# Editing a nanobody against a bacterial J domain-containing protein

The starting design was a nanobody modelled against the helices of a bacterial J domain-containing protein.

Target sequence: MKMNRYQEITAARKLLEIPETATMASIKSSYKRLLTKWHPDKCGEDREKCNEMTRKIVSAYQTILEYCRQYQYSFSEEAVKRHLSPEQWWLEHFGDDPLWGNDMKRK

Starting nanobody: QVQLVESGGGSVQPGESLRLSCQASGRNFILAPLAWYRQAPGKQRELVARINALDIAIYGDSAWGRFTISRDNTRNTVYLQMTSLNVEDTAVYYCNGLAVSWDDFDTFYDYWGRGTQVTVSS

Predicted complex (target, then binder):
């Protein structure tokens, strides 16, 4: 199958009202906000239109989650340092864990 | 709970066409992508086609150019139009859907039909 994957992901991203870069937390926040807005019992539109929108929102969210799940994250020192703030101790704290930290320290 | 029921399978000769249908039913769920998978004897189950609620379709290699997936949201039905069938298309065809419930819309659940047999033989 040779779908334009960029177009598929971009349509989903725009429907979820997510900018071109986003955290998982903000993606989930947009999903929940939109799903609540279009809930068939609460939305200001007719029920069929609200049902259509909820199906689209869930489908778009699934598309974004699939993209994120397949994404190859870099755990190199350079990549990790680019995303850490000075106050973000999570990776360094878990880096000392004997089960987790040995793999991270060997980079 | 979601139930998926396939129909339209049968025996055909090479070169003929078939149209499979899958009807979804249930309450308190949002059914997003719908798909057709197939499994031939002795082979692993493989994706035939998938369609999301934005009407974007993805096809497996074996279906490319010959099969068309579509959905009718007013009937909660997904279709697979198969053309130019050959012996290698003999398999059980399964309907698959991913859904969330309004009670737990953070978690996707897989639902599968029982399958419908397609047999292509001369």
């Amino acid at each position: 199958m040779k779908m334009n994957r960029y177009q598929e992901i971009t349509a989903a991203r725009k429907l979820l009202e997510i900018p071109e870069t986003a955290t998982m937390a903000s993606i989930k926040s947009s999903y929940k906000r939109l799903l609540t807005k279009w809930h068939p019992d609460k939305c200001g539109e007719d029920r069929e239109k609200c049902n259509e929108m909820t199906r689209k929102i869930v489908s778009a969210y699934q598309t974004i989650l699939e993209y994120c799940r397949q994404y190859q994250y870099s755990f190199s020192e350079e990549a990790v340092k680019r995303h850490l703030s000075p106050e973000q101790w999570w990776l360094e704290h878990f880096g000392d864990d004997p089960l987790w930290g040995n793999d991270m320290k060997r980079k | 709970q979601v139930q998926l029921v396939e129909s339209g399978g049968g025996s055909v000769q090479p070169g003929e066409s078939l149209r499979l249908s899958c009807q979804a039913s249930g309450r308190n769920f949002i059914l997003a992508p719908l798909a057709w998978y197939r499994q031939a004897p002795g082979k692993q189950r493989e994706l035939v086609a998938r369609i999301n609620a934005l009407d974007i379709a993805i096809y497996g290699d074996s279906a490319w150019g010959r099969f068309t997936i579509s959905r009718d949201n007013t009937r909660n039905t997904v279709y697979l139009q198969m053309t130019s069938l050959n012996v290698e298309d003999t398999a059980v065809y399964y309907c698959n859907g991913l859904a969330v419930s309004w009670d737990d819309f953070d978690t996707f659940y897989d639902y599968w039909g029982r399958g419908t047999q397609v047999t292509v033989s001369s």

Numbering is sequential along each chain, with no antibody scheme. CDR1 lay across the target's T54 to Q62, and CDR2 reached from that helix toward E8. CDR3 covered the target's Y31, L35, H39 and P40, with F108 resting near Y61. All structures and binding outcomes here were computed, not measured.

## Round 1: F105R and D106N

Grafting F105R and D106N onto the starting design loosened its predicted grip. In CDR3, F105 had packed on the target's Y31, K32 and L35, while D106 formed a salt bridge with K32. The variant had no reliable pose. Trading an acid for a base beside a lysine was plausibly unfavourable, though neither edit was isolated.

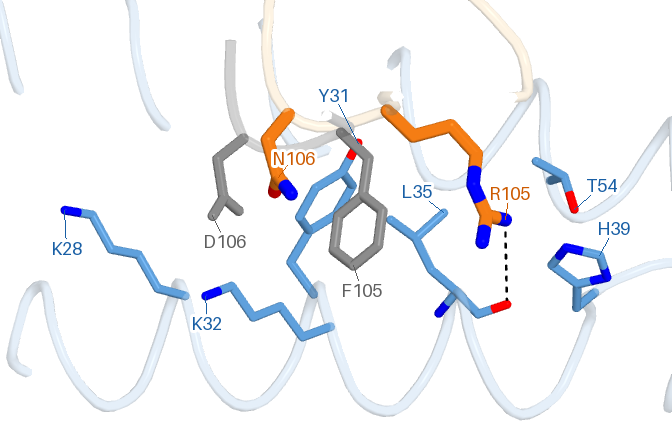
F105R and D106N near target Y31, K32 and L35, with old side chains gray, new ones orange and target residues blue. Only one of the repeated predictions is pictured each time, with dashes for its possible hydrogen bonds; the discussion ignores those that don't recur across predictions.

## Round 2: P33N, L54Y and L98R

For P33N, L54Y and L98R together, the model expected binding to rise. In CDR1, N33 kept proline's contact with target Q62 and added a hydrogen bond to S59. In CDR2, leucine had touched only target K56, whereas Y54 also covered L15, S59 and A60. In CDR3, R98 stayed on target Q62 and gained a salt bridge to E66. Any of these could have helped, and all three entered the parent sequence.

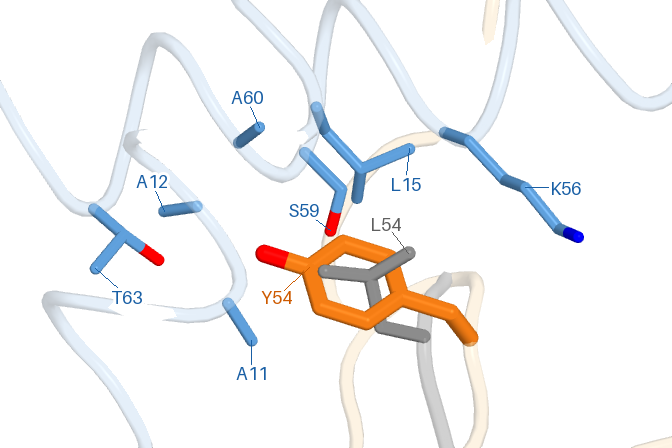
L54Y among target L15, K56, S59 and A60.

## Round 3: N52G, I58E and F108L

With N52G, I58E and F108L, the predicted grip loosened sharply, and no dependable pose emerged. CDR2's N52 and I58 had only grazed the target, but F108 had packed against its V58, Y61, Q62 and L65. Shrinking that ring was one possible cause, and placing an acid near target E8 was another.

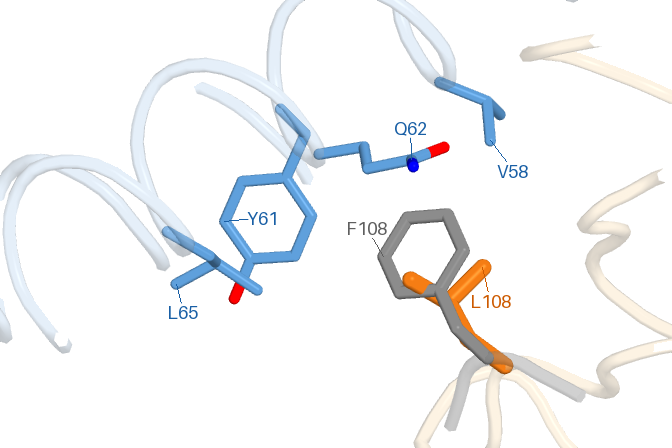
F108L near target V58, Y61, Q62 and L65, with the variant laid onto the earlier pose.

## Round 4: Y59F and F105L

The Y59F and F105L variant was predicted to bind more strongly than the parent sequence. Binder residue 59, in CDR2, went from brushing target K2 to brushing M1. L105 kept phenylalanine's backbone hydrogen bond to target Y31 and its packing on Y31, K32 and L35. The contacts did not explain the gain. Both edits were carried forward.

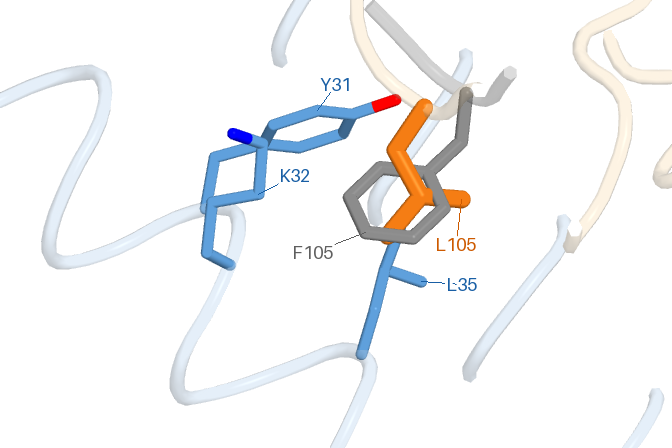
F105L against target Y31, K32 and L35.

## Round 5: A32Q

Predicted affinity for A32Q showed a steep decline from the parent sequence. CDR1's alanine had sat against target V58 and S59, with a backbone hydrogen bond to S59. Glutamine gave no trustworthy pose, perhaps because it was too long for so close an approach.

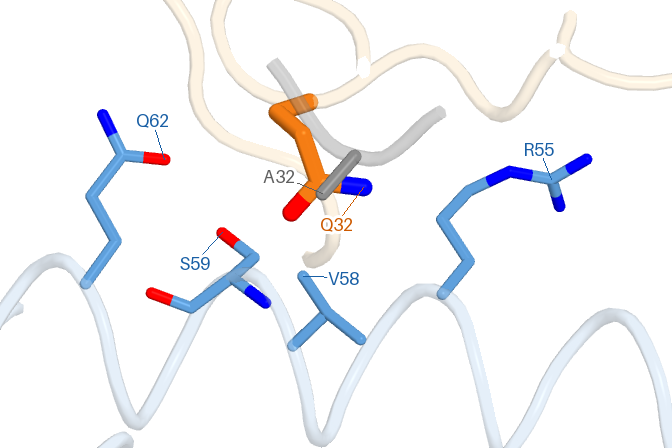
A32Q beside target V58 and S59.

## Round 6: Y54V

Putting Y54V into the parent sequence greatly weakened its modelled grip. Tyrosine had spanned the target's L15, K56, S59 and A60, but valine reached only K56. The binder's A32 also lost its hydrogen bond to target S59. This single edit suggested that the ring mattered by bridging two helices.

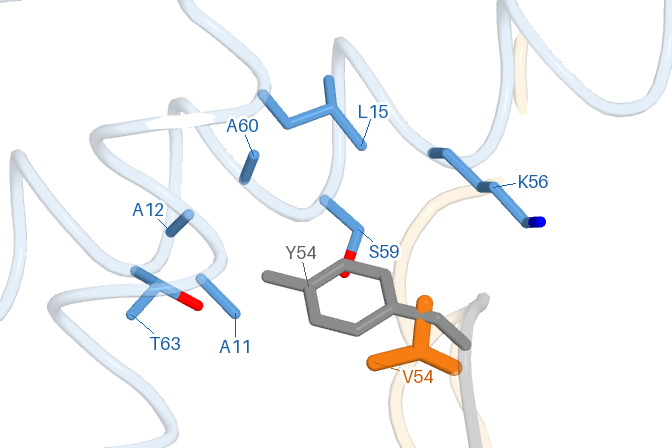
Y54V near target L15, K56, S59 and A60.

## Round 7: I30L and A53T

For I30L with A53T, binding was expected to fall a long way. CDR1's I30 had packed on target L35, T54, R55 and V58. CDR2's A53 had touched target R55 and bonded through its backbone to S59. No convincing pose remained, and either change of shape could have spoiled the fit.

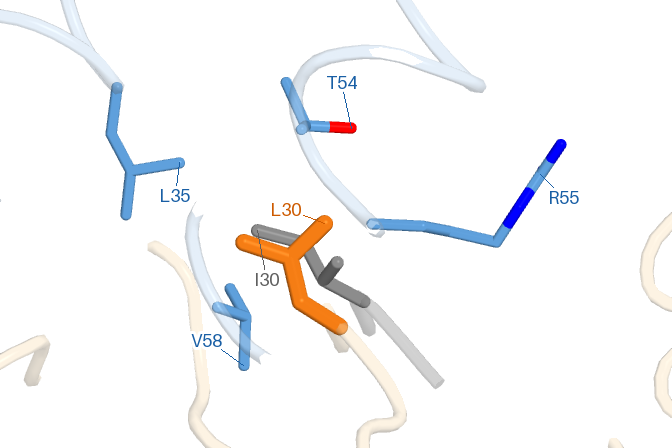
I30L near target L35, T54, R55 and V58.

## Round 8: A32I and N52Y

The computed grip of the A32I and N52Y variant slackened. I32 kept alanine's contacts and added target Q62, while residue 52 left target S59 to pack on and hydrogen-bond with E8. However, the binder's I30 came off target T54 and V58, and Y54 came off L15. The added bulk seemed to displace existing packing.

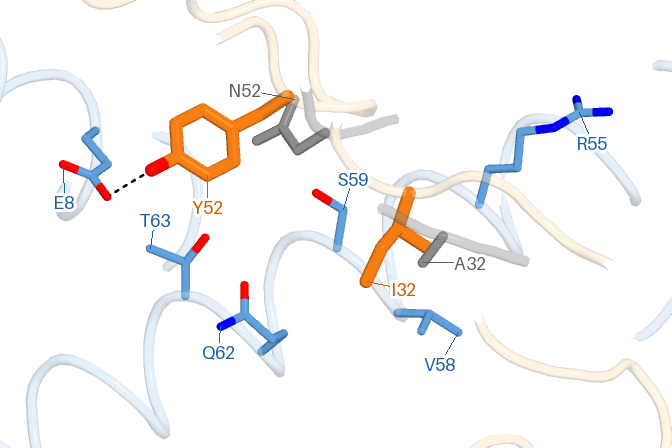
A32I and N52Y near target E8, V58, S59 and Q62.

## Round 9: A32N

The A32N variant was modelled as a much weaker binder than the parent sequence. Asparagine stayed on target V58 and S59 and hydrogen-bonded to S59 and Q62. Its neighbour N33 lost bonds to those same residues, and A53 lost its backbone bond to S59. The new amide apparently competed for partners already in use.

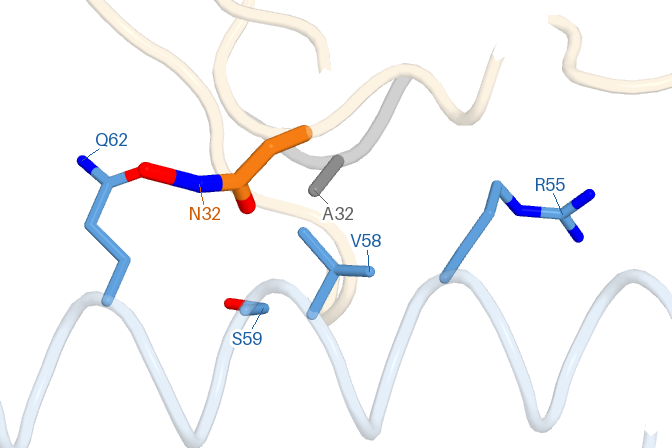
A32N beside target V58, S59 and Q62.

## Round 10: A32V

For A32V, computed affinity declined from the parent sequence. Valine added target Q62 to its packing but lacked alanine's backbone bond to S59. The binder's N33 lost its bond to S59 too, and I30 slipped off target T54 and V58. Even modest extra bulk appeared to be unwelcome here.

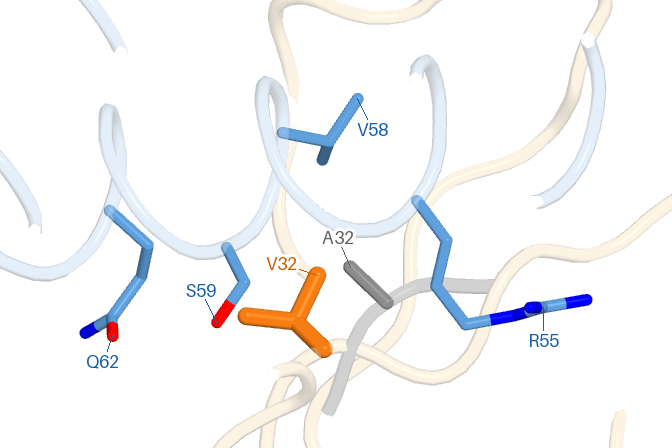
A32V beside target V58, S59 and Q62.

## Round 11: Y54V and W102L

Grafting Y54V and W102L onto the parent sequence loosened its predicted grip severely. Valine again touched only target K56. CDR3's tryptophan had covered target L35, H39, P40 and T54, whereas leucine made no lasting contact. Because Y54V alone had already been very costly, the share due to W102L was unclear.

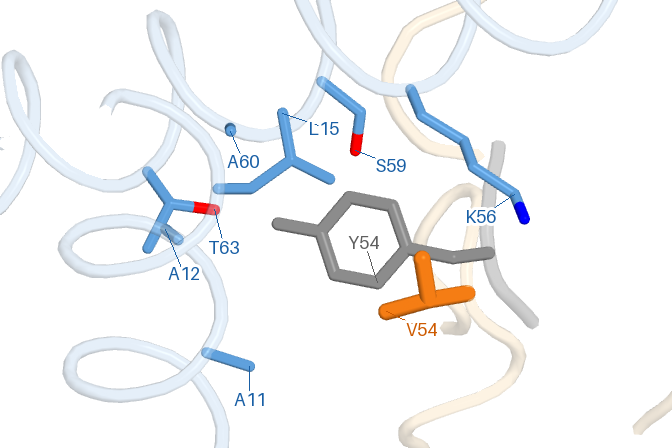
Y54V near target L15, K56, S59 and A60.

## Round 12: A53W and L105M

For A53W with L105M, the model expected binding to drop steeply. W53 left target R55 for A11, L15, K56, S59 and A60, while the binder's Y54 lost L15 and K56. The tryptophan seemed to take over its neighbour's site. M105 kept leucine's contacts with target Y31 and L35 but lost K32.

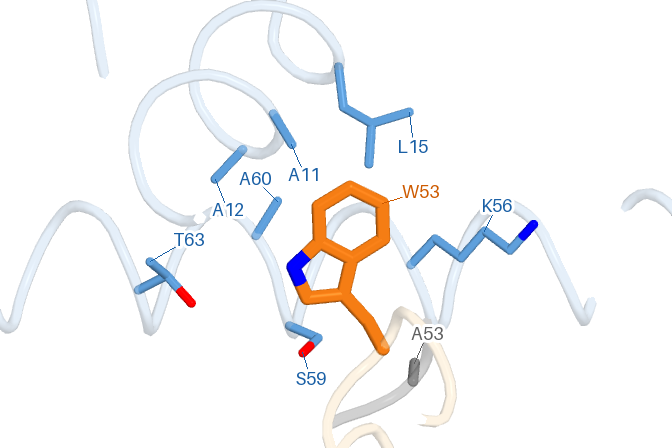
A53W among target A11, L15, K56, S59 and A60.

## Round 13: N52T

With N52T, the predicted grip tightened. Asparagine had packed on target S59, whereas threonine packed on E8. CDR1 adjusted as well. Its A32 traded target S59 for Q62, and N33 bonded to T63 and exchanged its earlier bond to Q62 for a backbone one. The small branched side chain may have let both loops settle better. N52T joined the parent sequence.

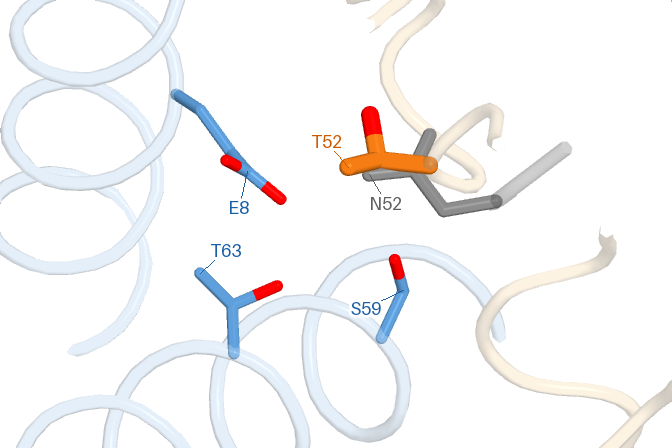
N52T near target E8, S59 and T63.

## Round 14: N33W and L105F

The N33W and L105F variant was a weaker predicted binder than the parent sequence. W33 packed on target Q62, T63 and E66 and kept a hydrogen bond to T63, but gave up asparagine's bonds to S59 and Q62. F105 added target T54 and V58, while the binder's D106 lost a salt bridge to target K28. The extra packing may not have repaid the lost polar contacts.

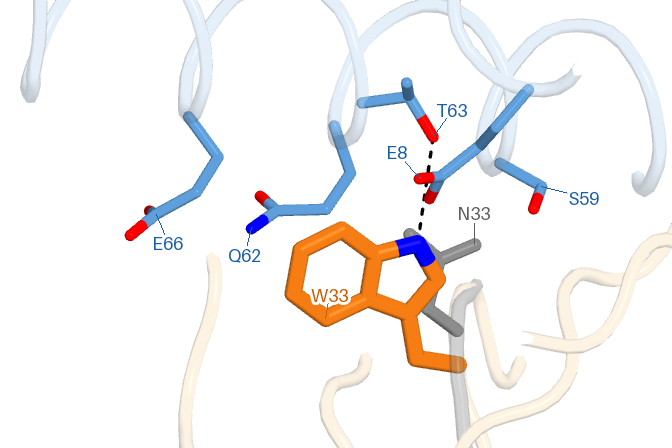
N33W near target S59, Q62, T63 and E66.

## Round 15: I56K

Modelled affinity for I56K fell below that of the parent sequence. CDR2's isoleucine had packed on target Q7 and E8, but lysine only skimmed M3 and E8. No salt bridge appeared despite the nearby acid, so the edit probably gave up packing for little return.

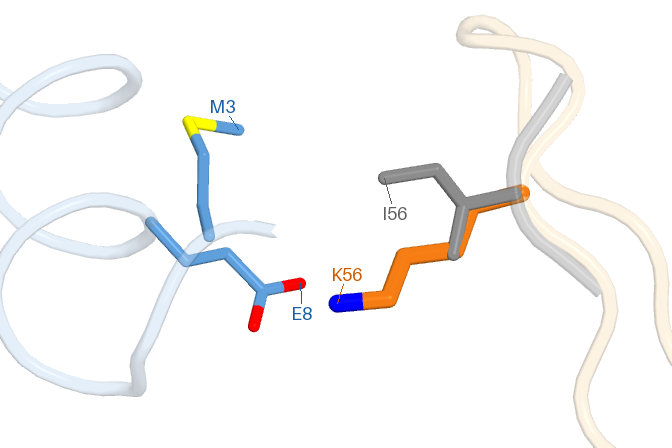
I56K near target M3 and E8, with the old binder laid onto the new pose.

## Round 16: A53L

Introducing A53L into the parent sequence loosened its computed grip considerably. Leucine kept the backbone bond to target S59 but moved from R55 to A12, K56, S59 and A60. The binder's A32 and N33 both lost their packing on target Q62. As with tryptophan, a larger residue here seemed to disturb its neighbours.

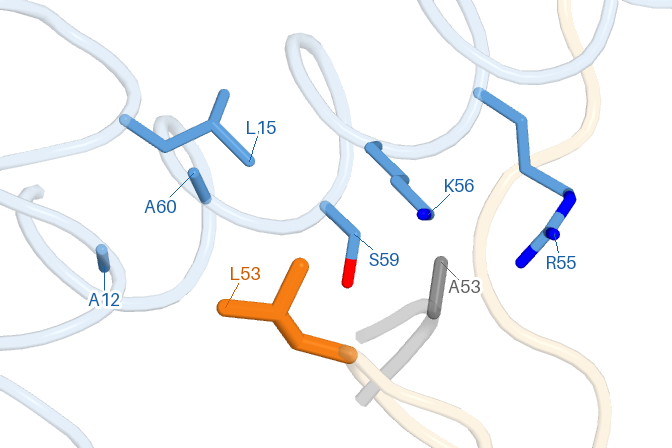
A53L among target A12, R55, K56, S59 and A60.

## The best design and what the target wants

The round 13 design was the best overall, with a confidently modelled interface and much stronger predicted binding than the start. It carried P33N, N52T, L54Y, Y59F, L98R and F105L.

Final nanobody: QVQLVESGGGSVQPGESLRLSCQASGRNFILANLAWYRQAPGKQRELVARITAYDIAIFGDSAWGRFTISRDNTRNTVYLQMTSLNVEDTAVYYCNGRAVSWDDLDTFYDYWGRGTQVTVSS

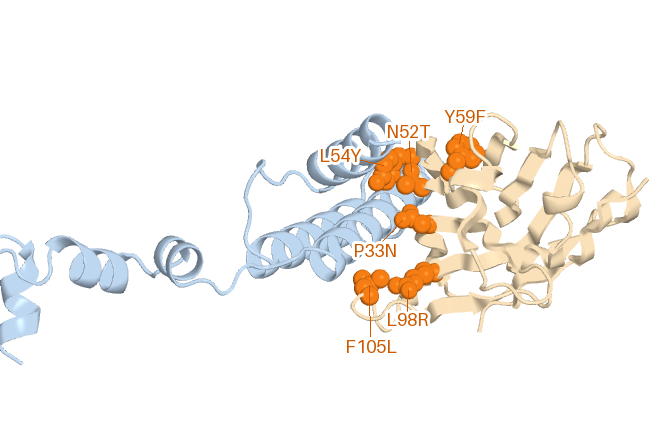
The final complex, with the target pale blue, the binder pale orange and side chains that differ from the start as orange spheres.

The predictions favoured a close fit along the target helix running from T54 to E66. On the binder, that meant alanines at 32 and 53, a hydrogen-bonding asparagine at 33, threonine at 52 and isoleucine at 56. They also favoured tyrosine at 54, reaching from target L15 to K56 and A60.

The binder's I30, W102, L105 and F108 supplied hydrophobic packing, while R98 paired with target E66 and D106 with target K28 and K32. None of these six was tested alone, so their individual importance was less certain.

The predictions argued against enlarging binder positions 32 or 53, shrinking 54, or putting lysine at 56. New contacts tended not to pay when they cost neighbouring residues theirs.